Student: What are the two sequences?

Tutor: The target is an endonuclease domain-containing protein from Cytophagales, possibly just one domain of it: MPRHPYYAWLKPYARRLRNHSTPGEIRLWCEVLRARKFYGYQFNRQLSIGRYIADFACRKLSLVVELDGKSHQYKVEEDRIRDEFMQSLGYRVVRIAESEVMNNLDNVIRTLESYLPENKSE

The starting binder is a 120-residue nanobody: EVQLAESGGGLVEPGGSLRLSCAASGRSISDYTMGWGRQAPGKQRELVATINEYGITNYVDSVKGRFTISRDNAKNTVYLQMNSLKPEDTAVYYCNAVRFYNDADYETSWGQGTQVTVSS

Structure prediction before any mutation:
Amino acid sequence: MPRHPYYAWLKPYARRLRNHSTPGEIRLWCEVLRARKFYGYQFNRQLSIGRYIADFACRKLSLVVELDGKSHQYKVEEDRIRDEFMQSLGYRVVRIAESEVMNNLDNVIRTLESYLPENKSE
Amino acid sequence: EVQLAESGGGLVEPGGSLRLSCAASGRSISDYTMGWGRQAPGKQRELVATINEYGITNYVDSVKGRFTISRDNAKNTVYLQMNSLKPEDTAVYYCNAVRFYNDADYETSWGQGTQVTVSS
């Protein structure tokens, strides 16, 4: 029985992040992901997964979508650790630049489509 | 709580094949993301293949095209078919089960492991 569950103290952080979405996060959510718009799959925004908060996640696809800002390059080791944790739970992590969502949304959609299952025998 | 028992490990020459089995008990695996991890001597455990409850698979690059994960929910069993084995695949292989209660909350279980040795 958990005495001090790790997830309970993370919920305030998850709520705070939802209130500070970037333009790319809003665009991707509203135009592509919400309300099962992406091929009928249910995505959740700013989902707590263990000690991390995923920008977007779809459990049925085992897919985490992360939007990266321009300063993200300086946090490569933290991203590796985060990705390894997500992968330990079965998630695939796709990272998409904020600028791609704002400037090349059709390309972002094609990238996400590459993670959809294929119905091929063998 | 799900219990996991691996079998099928052994000694094999490079280029050979092995099929690992993971028999689950205590709970049906139908609601679980199942997986295989491995740990070589002196290294951290790494997950190599997963299959979620919907049948969607994922593999690390080093085993893509050589390893195939599958599940048989009726037999409560998960398999790892390992082809074209290399010495660097030598490790203890562990079965893994992850159950999500909702999108954020989960539990994870590991088996006891089975040794795979690839040696010329």
């Amino acid at each position: 029985m958990p005495r001090h569950p790790y997830y309970a103290w993370l919920k305030p952080y998850a709520r705070r992040l939802r209130n500070h979405s970037t333009p790319g996060e809003i665009r991707l959510w509203c135009e592509v992901l919400r309300a099962r718009k992406f091929y009928g799959y249910q995505f959740n925004r700013q989902l707590s997964i263990g000690r991390y908060i995923a920008d977007f996640a779809c459990r049925k696809l085992s897919l985490v979508v992360e939007l990266d800002g321009k300063s993200h390059q300086y946090k490569v080791e933290e991203d590796r650790i985060r990705d390894e944790f997500m992968q330990s739970l079965g998630y695939r992590v796709v990272r998409i630049a904020e600028s791609e969502v704002m400037n090349n949304l059709d390309n972002v959609i094609r990238t996400l489509e590459s993670y959809l299952p294929e119905n091929k025998s063998e | 709580e799900v219990q996991l028992a691996e079998s099928g490990g052994g000694l094999v020459e490079p280029g050979g094949s092995l099929r690992l089995s993971c028999a689950a008990s205590g709970r049906s695996i139908s609601d679980y993301t199942m997986g295989w991890g491995r740990q070589a001597p002196g290294k951290q455990r790494e997950l190599v293949a997963t299959i979620n409850e919907y049948g969607i698979t994922n593999y690390v690059d080093s085993v893509k095209g050589r390893f195939t994960i599958s599940r048989d929910n009726a037999k409560n069993t998960v398999y790892l078919q390992m082809n074209s084995l290399k010495p660097e695949d030598t490790a203890v292989y562990y079965c893994n089960a992850v159950r999500f209660y909702n999108d954020a909350d989960y539990e994870t279980s590991w088996g006891q492991g089975t040794q795979v040795t690839v040696s010329s």

Student: Where do they meet?

Tutor: The site includes target helix residues Arg59 to Leu61, Phe85 and Gln87 to Leu89, with nearby strands and loops. Numbering runs sequentially along each chain, without an antibody scheme. The nanobody's CDR2 lies along target Arg59 to Ser62 and reaches Gly90, Arg92 and Pro117. Its CDR3 covers target Phe85, Leu89 and Tyr91 and extends to Leu47 and Ser48. CDR1 and the framework also touch the site. Every structure and change in binding here is computed, and none is measured.

Student: What happens with T33D in CDR1 and Y54W in CDR2?

Tutor: The variant badly underperforms in silico, so the starting design remains the parent sequence. Binder Thr33 hydrogen-bonds to target Arg59, and binder Tyr54 rests on target Lys60. Aspartate might seem to suit that arginine, but the variant has no reliable pose, and neither mutation can be singled out.

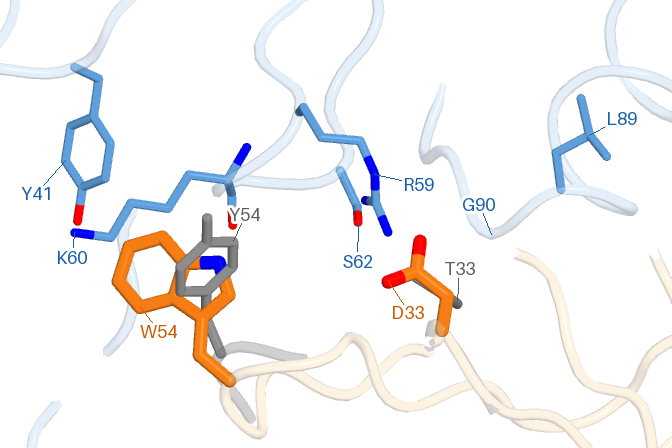
Y54W and T33D overlaid on the parent's pose near target Arg59 and Lys60, with old side chains gray, new ones orange and target residues blue. In every panel, a dashed line is a polar contact in that particular model; some don't hold up in repeat predictions, and the text doesn't count them.

Student: What about N96D in CDR3?

Tutor: It is predicted to destabilize the complex. Binder Asn96 grazes target Ser88, whereas aspartate makes no lasting contact, and the binder's framework Leu47 also loses Ser88. A negative charge may be awkward here without a partner.

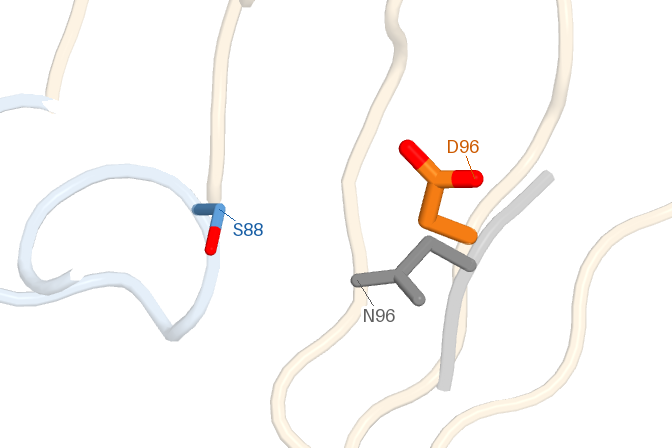
N96D with target Ser88.

Student: And V98I, also in CDR3?

Tutor: This variant outperforms in silico and becomes the parent sequence. Both valine and isoleucine lie against target Leu89. Isoleucine keeps the branched shape and adds one carbon, which probably fills the space beside that leucine better.

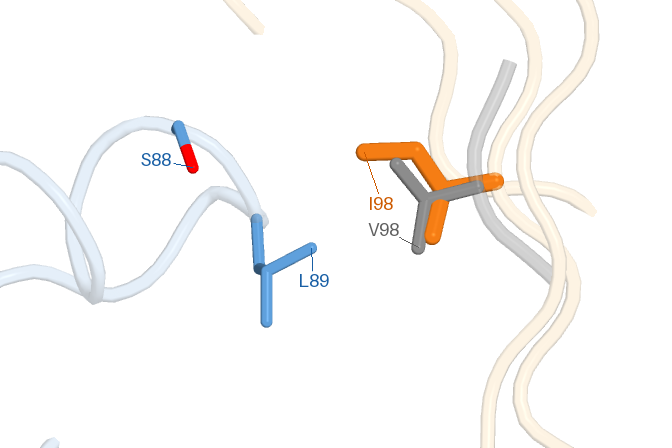
V98I with target Ser88 and Leu89.

Student: How does Y106V fare, further along that loop?

Tutor: It is predicted to destabilize the complex severely. Binder Tyr106 spans target Phe85 and Leu89, while valine reaches only Leu89. Binder Ile56 picks up target Lys60, but that apparently cannot replace a broad ring covering two hydrophobic residues.

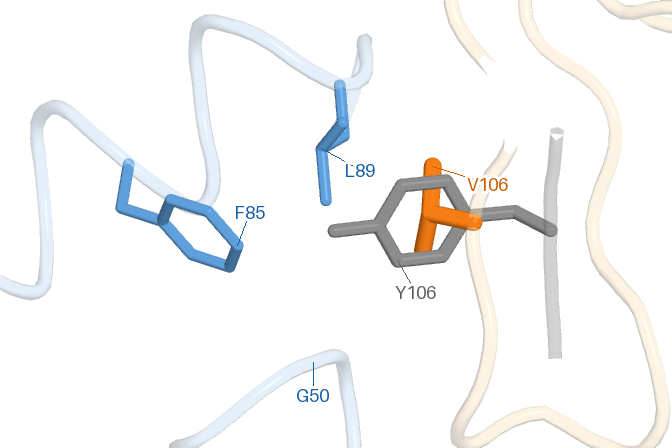
Y106V with target Phe85 and Leu89.

Student: Suppose I29F in CDR1 comes with I98V?

Tutor: The pair underperforms by a wide margin in silico. Binder residue 29 has no persistent target contact in either form. Val98 still meets target Leu89, but binder Phe100 loses it. Undoing the isoleucine probably accounts for some of the loss, and the larger residue 29 might disturb the nanobody itself.

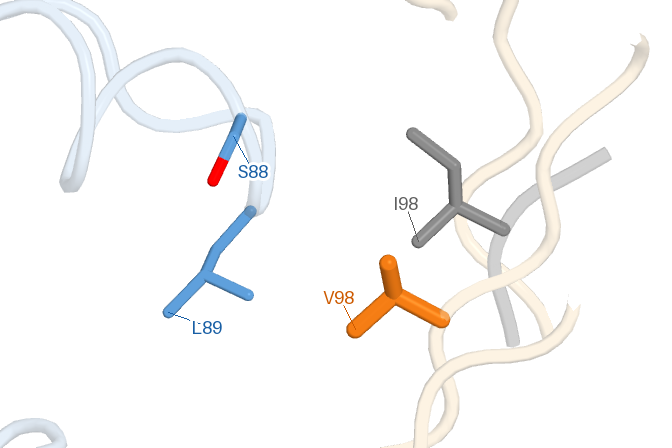
I98V with target Ser88 and Leu89.

Student: What do I56R and N58E do in CDR2?

Tutor: They are predicted to destabilize the complex greatly. In the parent sequence, Ile56 nestles against target Leu61 and Pro117, while Asn58 hydrogen-bonds to the backbone of target Tyr91 and leans on Arg92. The variant cannot be placed with confidence. Arginine seems ill suited to that nonpolar spot, though either mutation could be responsible.

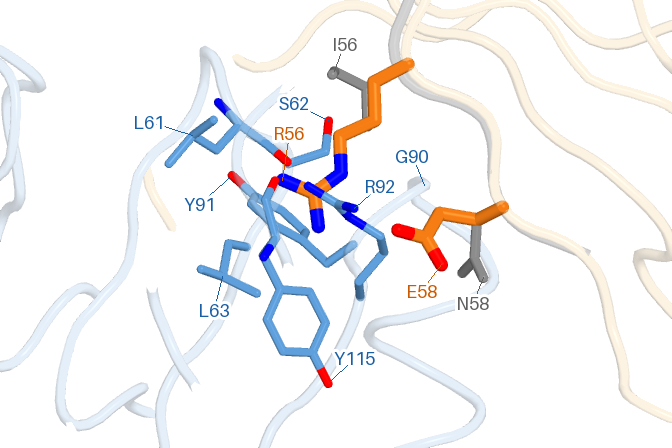
N58E and I56R overlaid on the parent's pose near target Leu61, Tyr91 and Arg92.

Student: And F100Y in CDR3?

Tutor: It underperforms in silico. Binder Phe100 sits against target Arg59, Leu89 and Tyr91. Tyrosine keeps Arg59 and Tyr91 but trades packing on Leu89 for a hydrogen bond to its backbone. That bond may not repay the lost packing and the cost of taking a hydroxyl out of water.

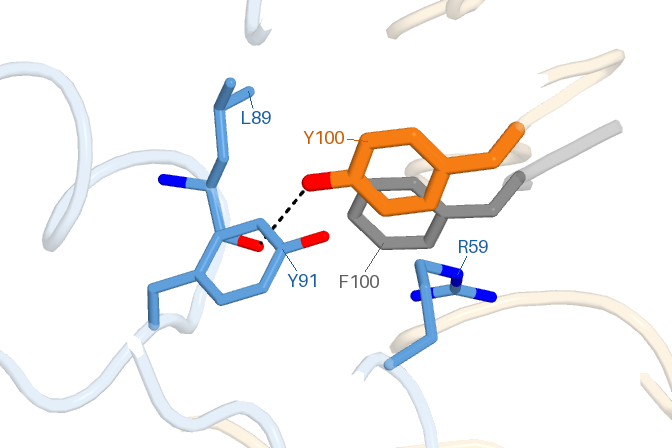
F100Y with target Arg59, Leu89 and Tyr91.

Student: What if CDR3 takes F100D, D103V and A104F together?

Tutor: A large destabilization is predicted. Binder Asp100 offers a hydrogen bond to target Tyr91 in place of the ring's packing. Binder Asp103 bonds to target Asn44 and touches Leu47, whereas valine meets Ser48 instead. Binder Ala104 brushes target Leu47 to Ile49, but phenylalanine finds no stable contact. Losing the ring at 100 is one plausible cause among several.

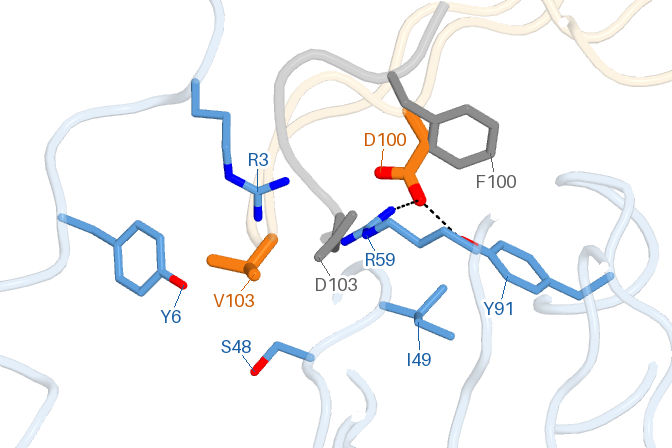
D103V and F100D near target Ser48, Arg59 and Tyr91, with the parent overlaid on the new pose.

Student: How about T50F and N52L in CDR2, with D103L?

Tutor: That variant falls far below the parent sequence in silico and has no dependable pose. Binder Thr50 normally lies on target Gly90, and binder Asn52 hydrogen-bonds to target Ser62 and the Lys60 backbone. Leucine side chains cannot make those bonds or Asp103's bond to target Asn44, and phenylalanine may crowd Gly90. The effects cannot be separated.

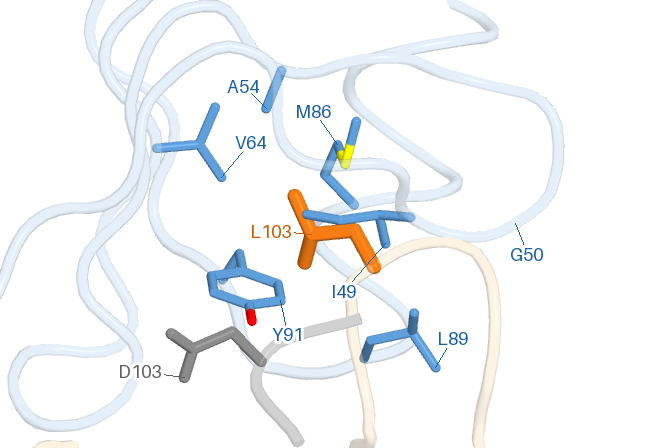
D103L overlaid on the parent's pose near target Ile49, Gly50 and Leu89.

Student: What does I56L do on its own?

Tutor: It is predicted to destabilize the complex. Leucine still touches target Leu61 and Pro117, but binder Thr50 loses target Gly90. The two side chains are isomers, so the position of the branch may affect how CDR2 sits.

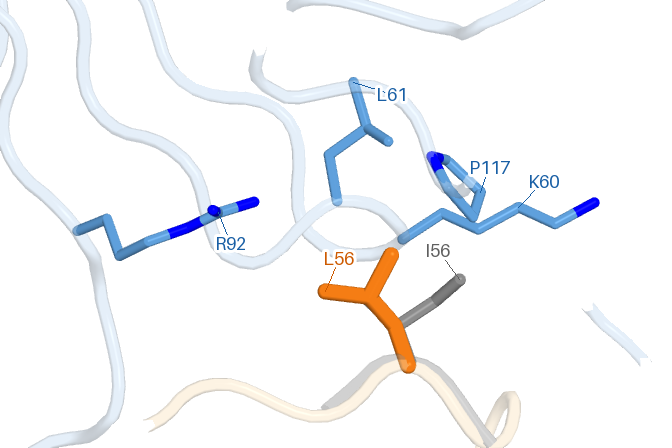
I56L near target Leu61 and Pro117, with the parent overlaid on the new pose.

Student: And A104L in CDR3?

Tutor: It underperforms sharply in silico. Binder Ala104 only skims target Leu47, Ser48 and Ile49, while leucine presses on Ser48. The contacts do not explain so large a loss, though the loop may accommodate bulk poorly here.

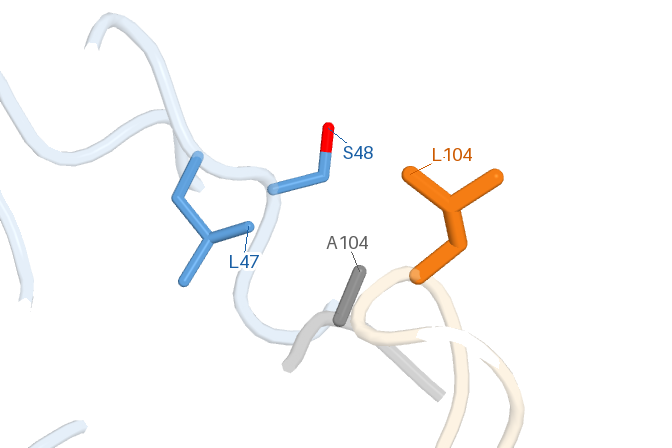
A104L with target Leu47 and Ser48.

Student: What comes of E53V with Y54F in CDR2?

Tutor: Together they are predicted to destabilize the complex. Binder Glu53 forms a salt bridge with target Arg59, and valine has no regular partner. Phe54 stays on target Lys60 as tyrosine does. The missing charge pair is the likelier cause, although it is not isolated.

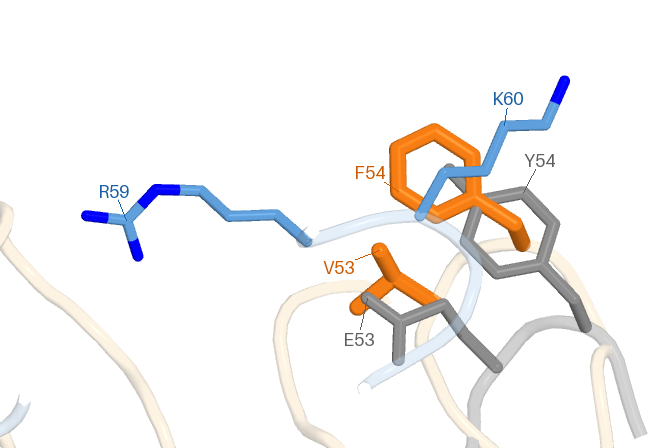
Y54F and E53V with target Arg59 and Lys60.

Student: What about D31E in CDR1, with I98V and A104P?

Tutor: The combination underperforms in silico. Neither acid at binder position 31 holds a target contact, and Val98 remains on target Leu89. Binder Pro104 settles against target Ser48, Ile49 and Gly50, with a backbone-to-backbone hydrogen bond to Gly50. Any benefit from this may be outweighed by giving up Ile98.

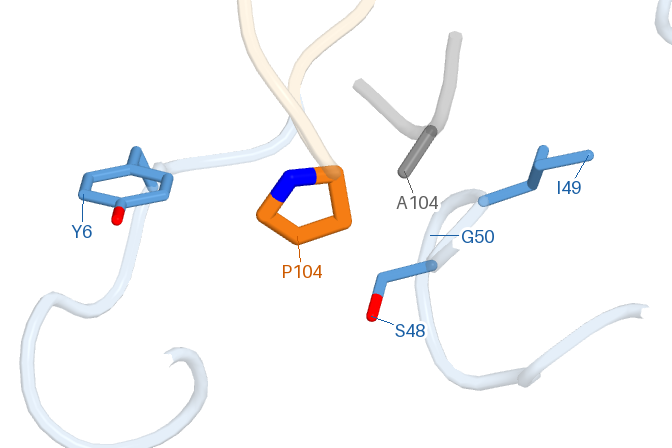
A104P near target Ser48, Ile49 and Gly50, with the parent overlaid on the new pose.

Student: And R99F in CDR3?

Tutor: It performs about the same in silico, so the parent sequence keeps Arg99. Neither side chain engages the target consistently, which probably explains why such different chemistry matters so little.

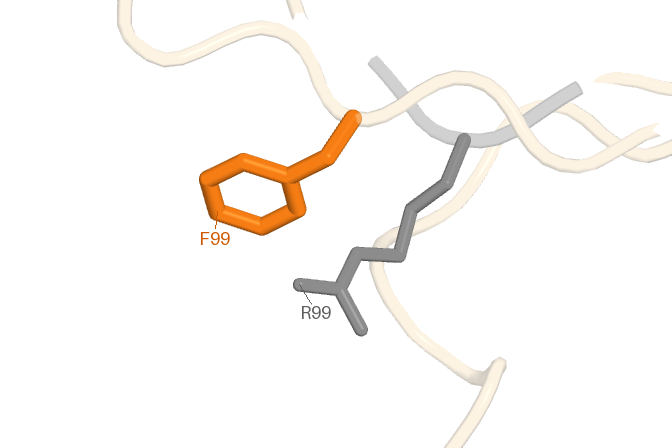
R99F, with no target residue close enough to draw.

Student: What if I98V and A104P come without D31E?

Tutor: This variant is also predicted to destabilize the complex. Val98 stays on target Leu89 and Pro104 makes the same new contacts, while binder Thr50 loses target Gly90. The loss therefore does not require D31E. Because proline appears only alongside Val98, its own effect remains unknown.

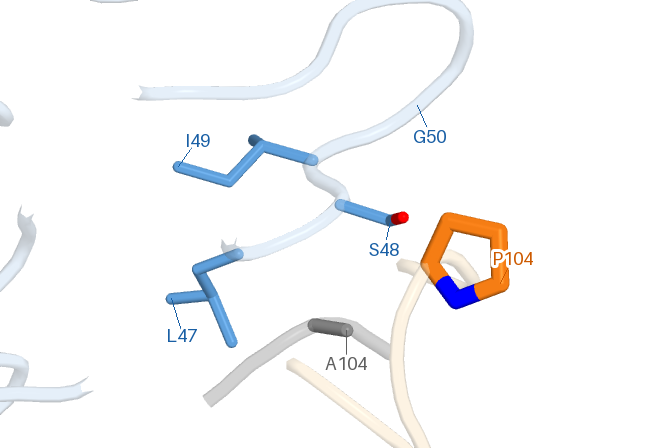
A104P with target Leu47, Ser48, Ile49 and Gly50.

Student: How do N52Y, I56R and Y106L fare?

Tutor: They underperform heavily in silico, and no trustworthy pose emerges. The mutations replace the binder's hydrogen-bonding partner for target Lys60 and Ser62, its isoleucine on Leu61 and Pro117, and its ring over Phe85 and Leu89. Disturbing all three may be too much, but the blame cannot be divided.

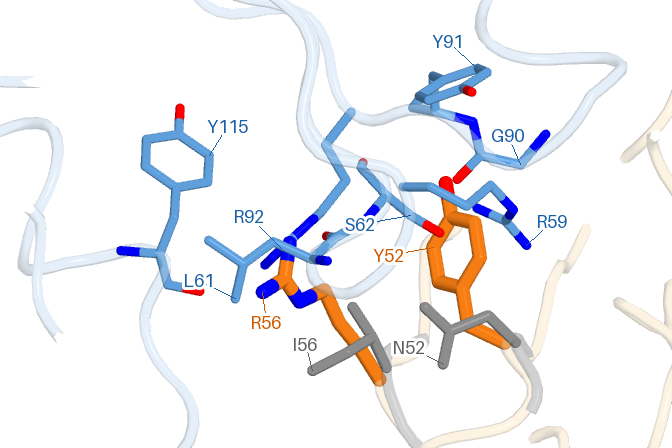
N52Y and I56R overlaid on the parent's pose near target Leu61, Ser62 and Arg92.

Student: And Y54L with T108R in CDR3?

Tutor: The pair is predicted to stabilize the complex, and both mutations enter the parent sequence. Binder Leu54 keeps the contact with target Lys60. Binder Thr108 has no settled target contact, but the longer arginine lies against target Ser88 and hydrogen-bonds to both its side chain and backbone. Those bonds are a plausible source of the gain, though leucine may contribute.

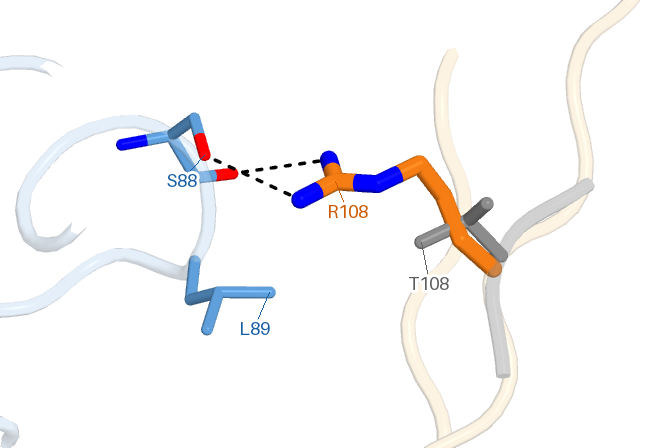
T108R with target Ser88 and Leu89.

Student: What about N96F, F100W and Y101P in CDR3?

Tutor: This variant outperforms the updated parent sequence in silico, and all three mutations are kept. In that parent, Phe100 touches only target Arg59 and Tyr91. Tryptophan reaches Leu89 as well, and binder Tyr106 regains target Phe85. Binder Phe96 merely grazes target Ser88, like asparagine, and neither residue at 101 maintains a target contact. The wider ring may cover the patch better and proline may stiffen the loop, but the credit belongs to the set.

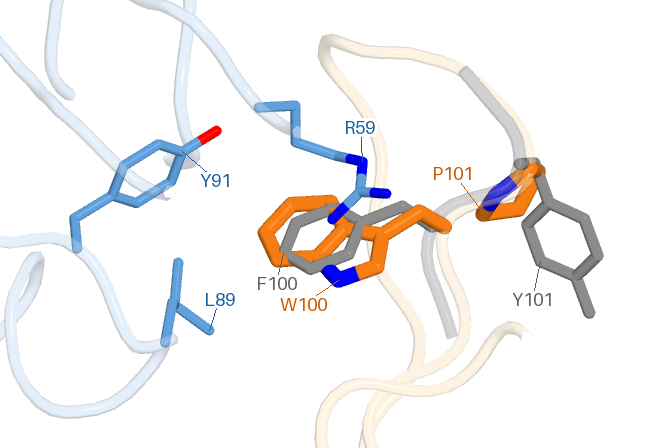
F100W and Y101P with target Arg59, Leu89 and Tyr91.

Student: Which design is best overall?

Tutor: That last variant, carrying Y54L, N96F, V98I, F100W, Y101P and T108R. It far outperforms the starting design in silico, and its interface is predicted with confidence.

Its sequence is: EVQLAESGGGLVEPGGSLRLSCAASGRSISDYTMGWGRQAPGKQRELVATINELGITNYVDSVKGRFTISRDNAKNTVYLQMNSLKPEDTAVYYCFAIRWPNDADYERSWGQGTQVTVSS

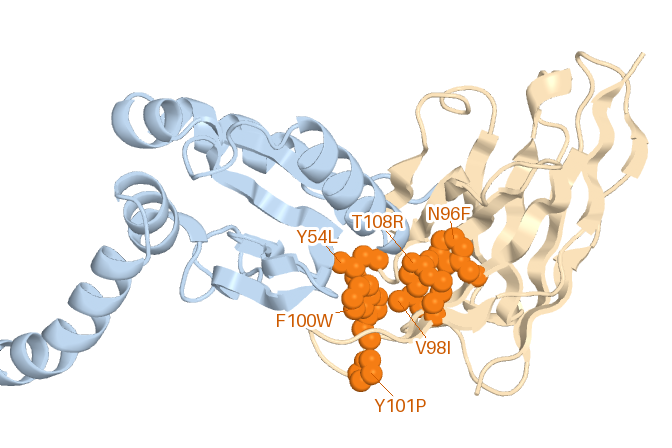
The whole final complex, with the target pale blue, the binder pale orange and side chains that differ from the start as orange spheres.

Student: So what does this target want from a binder?

Tutor: The predictions favor hydrophobic cover from CDR3 over target Phe85, Leu89 and Tyr91. That means isoleucine over valine at binder position 98, tyrosine at 106, and phenylalanine or tryptophan at 100, with tryptophan supported only in combination. In CDR2, they favor isoleucine at 56 against target Leu61 and Pro117, and the best design keeps a small threonine at 50 over Gly90.

Around that packing, the favored design has well-matched polar groups. Binder Glu53 pairs with target Arg59 and Lys60, and Asn52 bonds to Ser62 and the Lys60 backbone. Binder Asn58 bonds to the target's Tyr91 backbone, Asp103 to Asn44, and Arg108 to Ser88. None of these positions is changed alone, so their individual worth is less certain.

The predictions argue against aspartate at binder position 96, tyrosine at 100, leucine at 56 or 104, and valine at 106. They also disfavor combinations that replace CDR2's hydrogen-bonding residues with bulky or charged ones. An added contact helps little, it seems, if it costs the fit around target Leu89.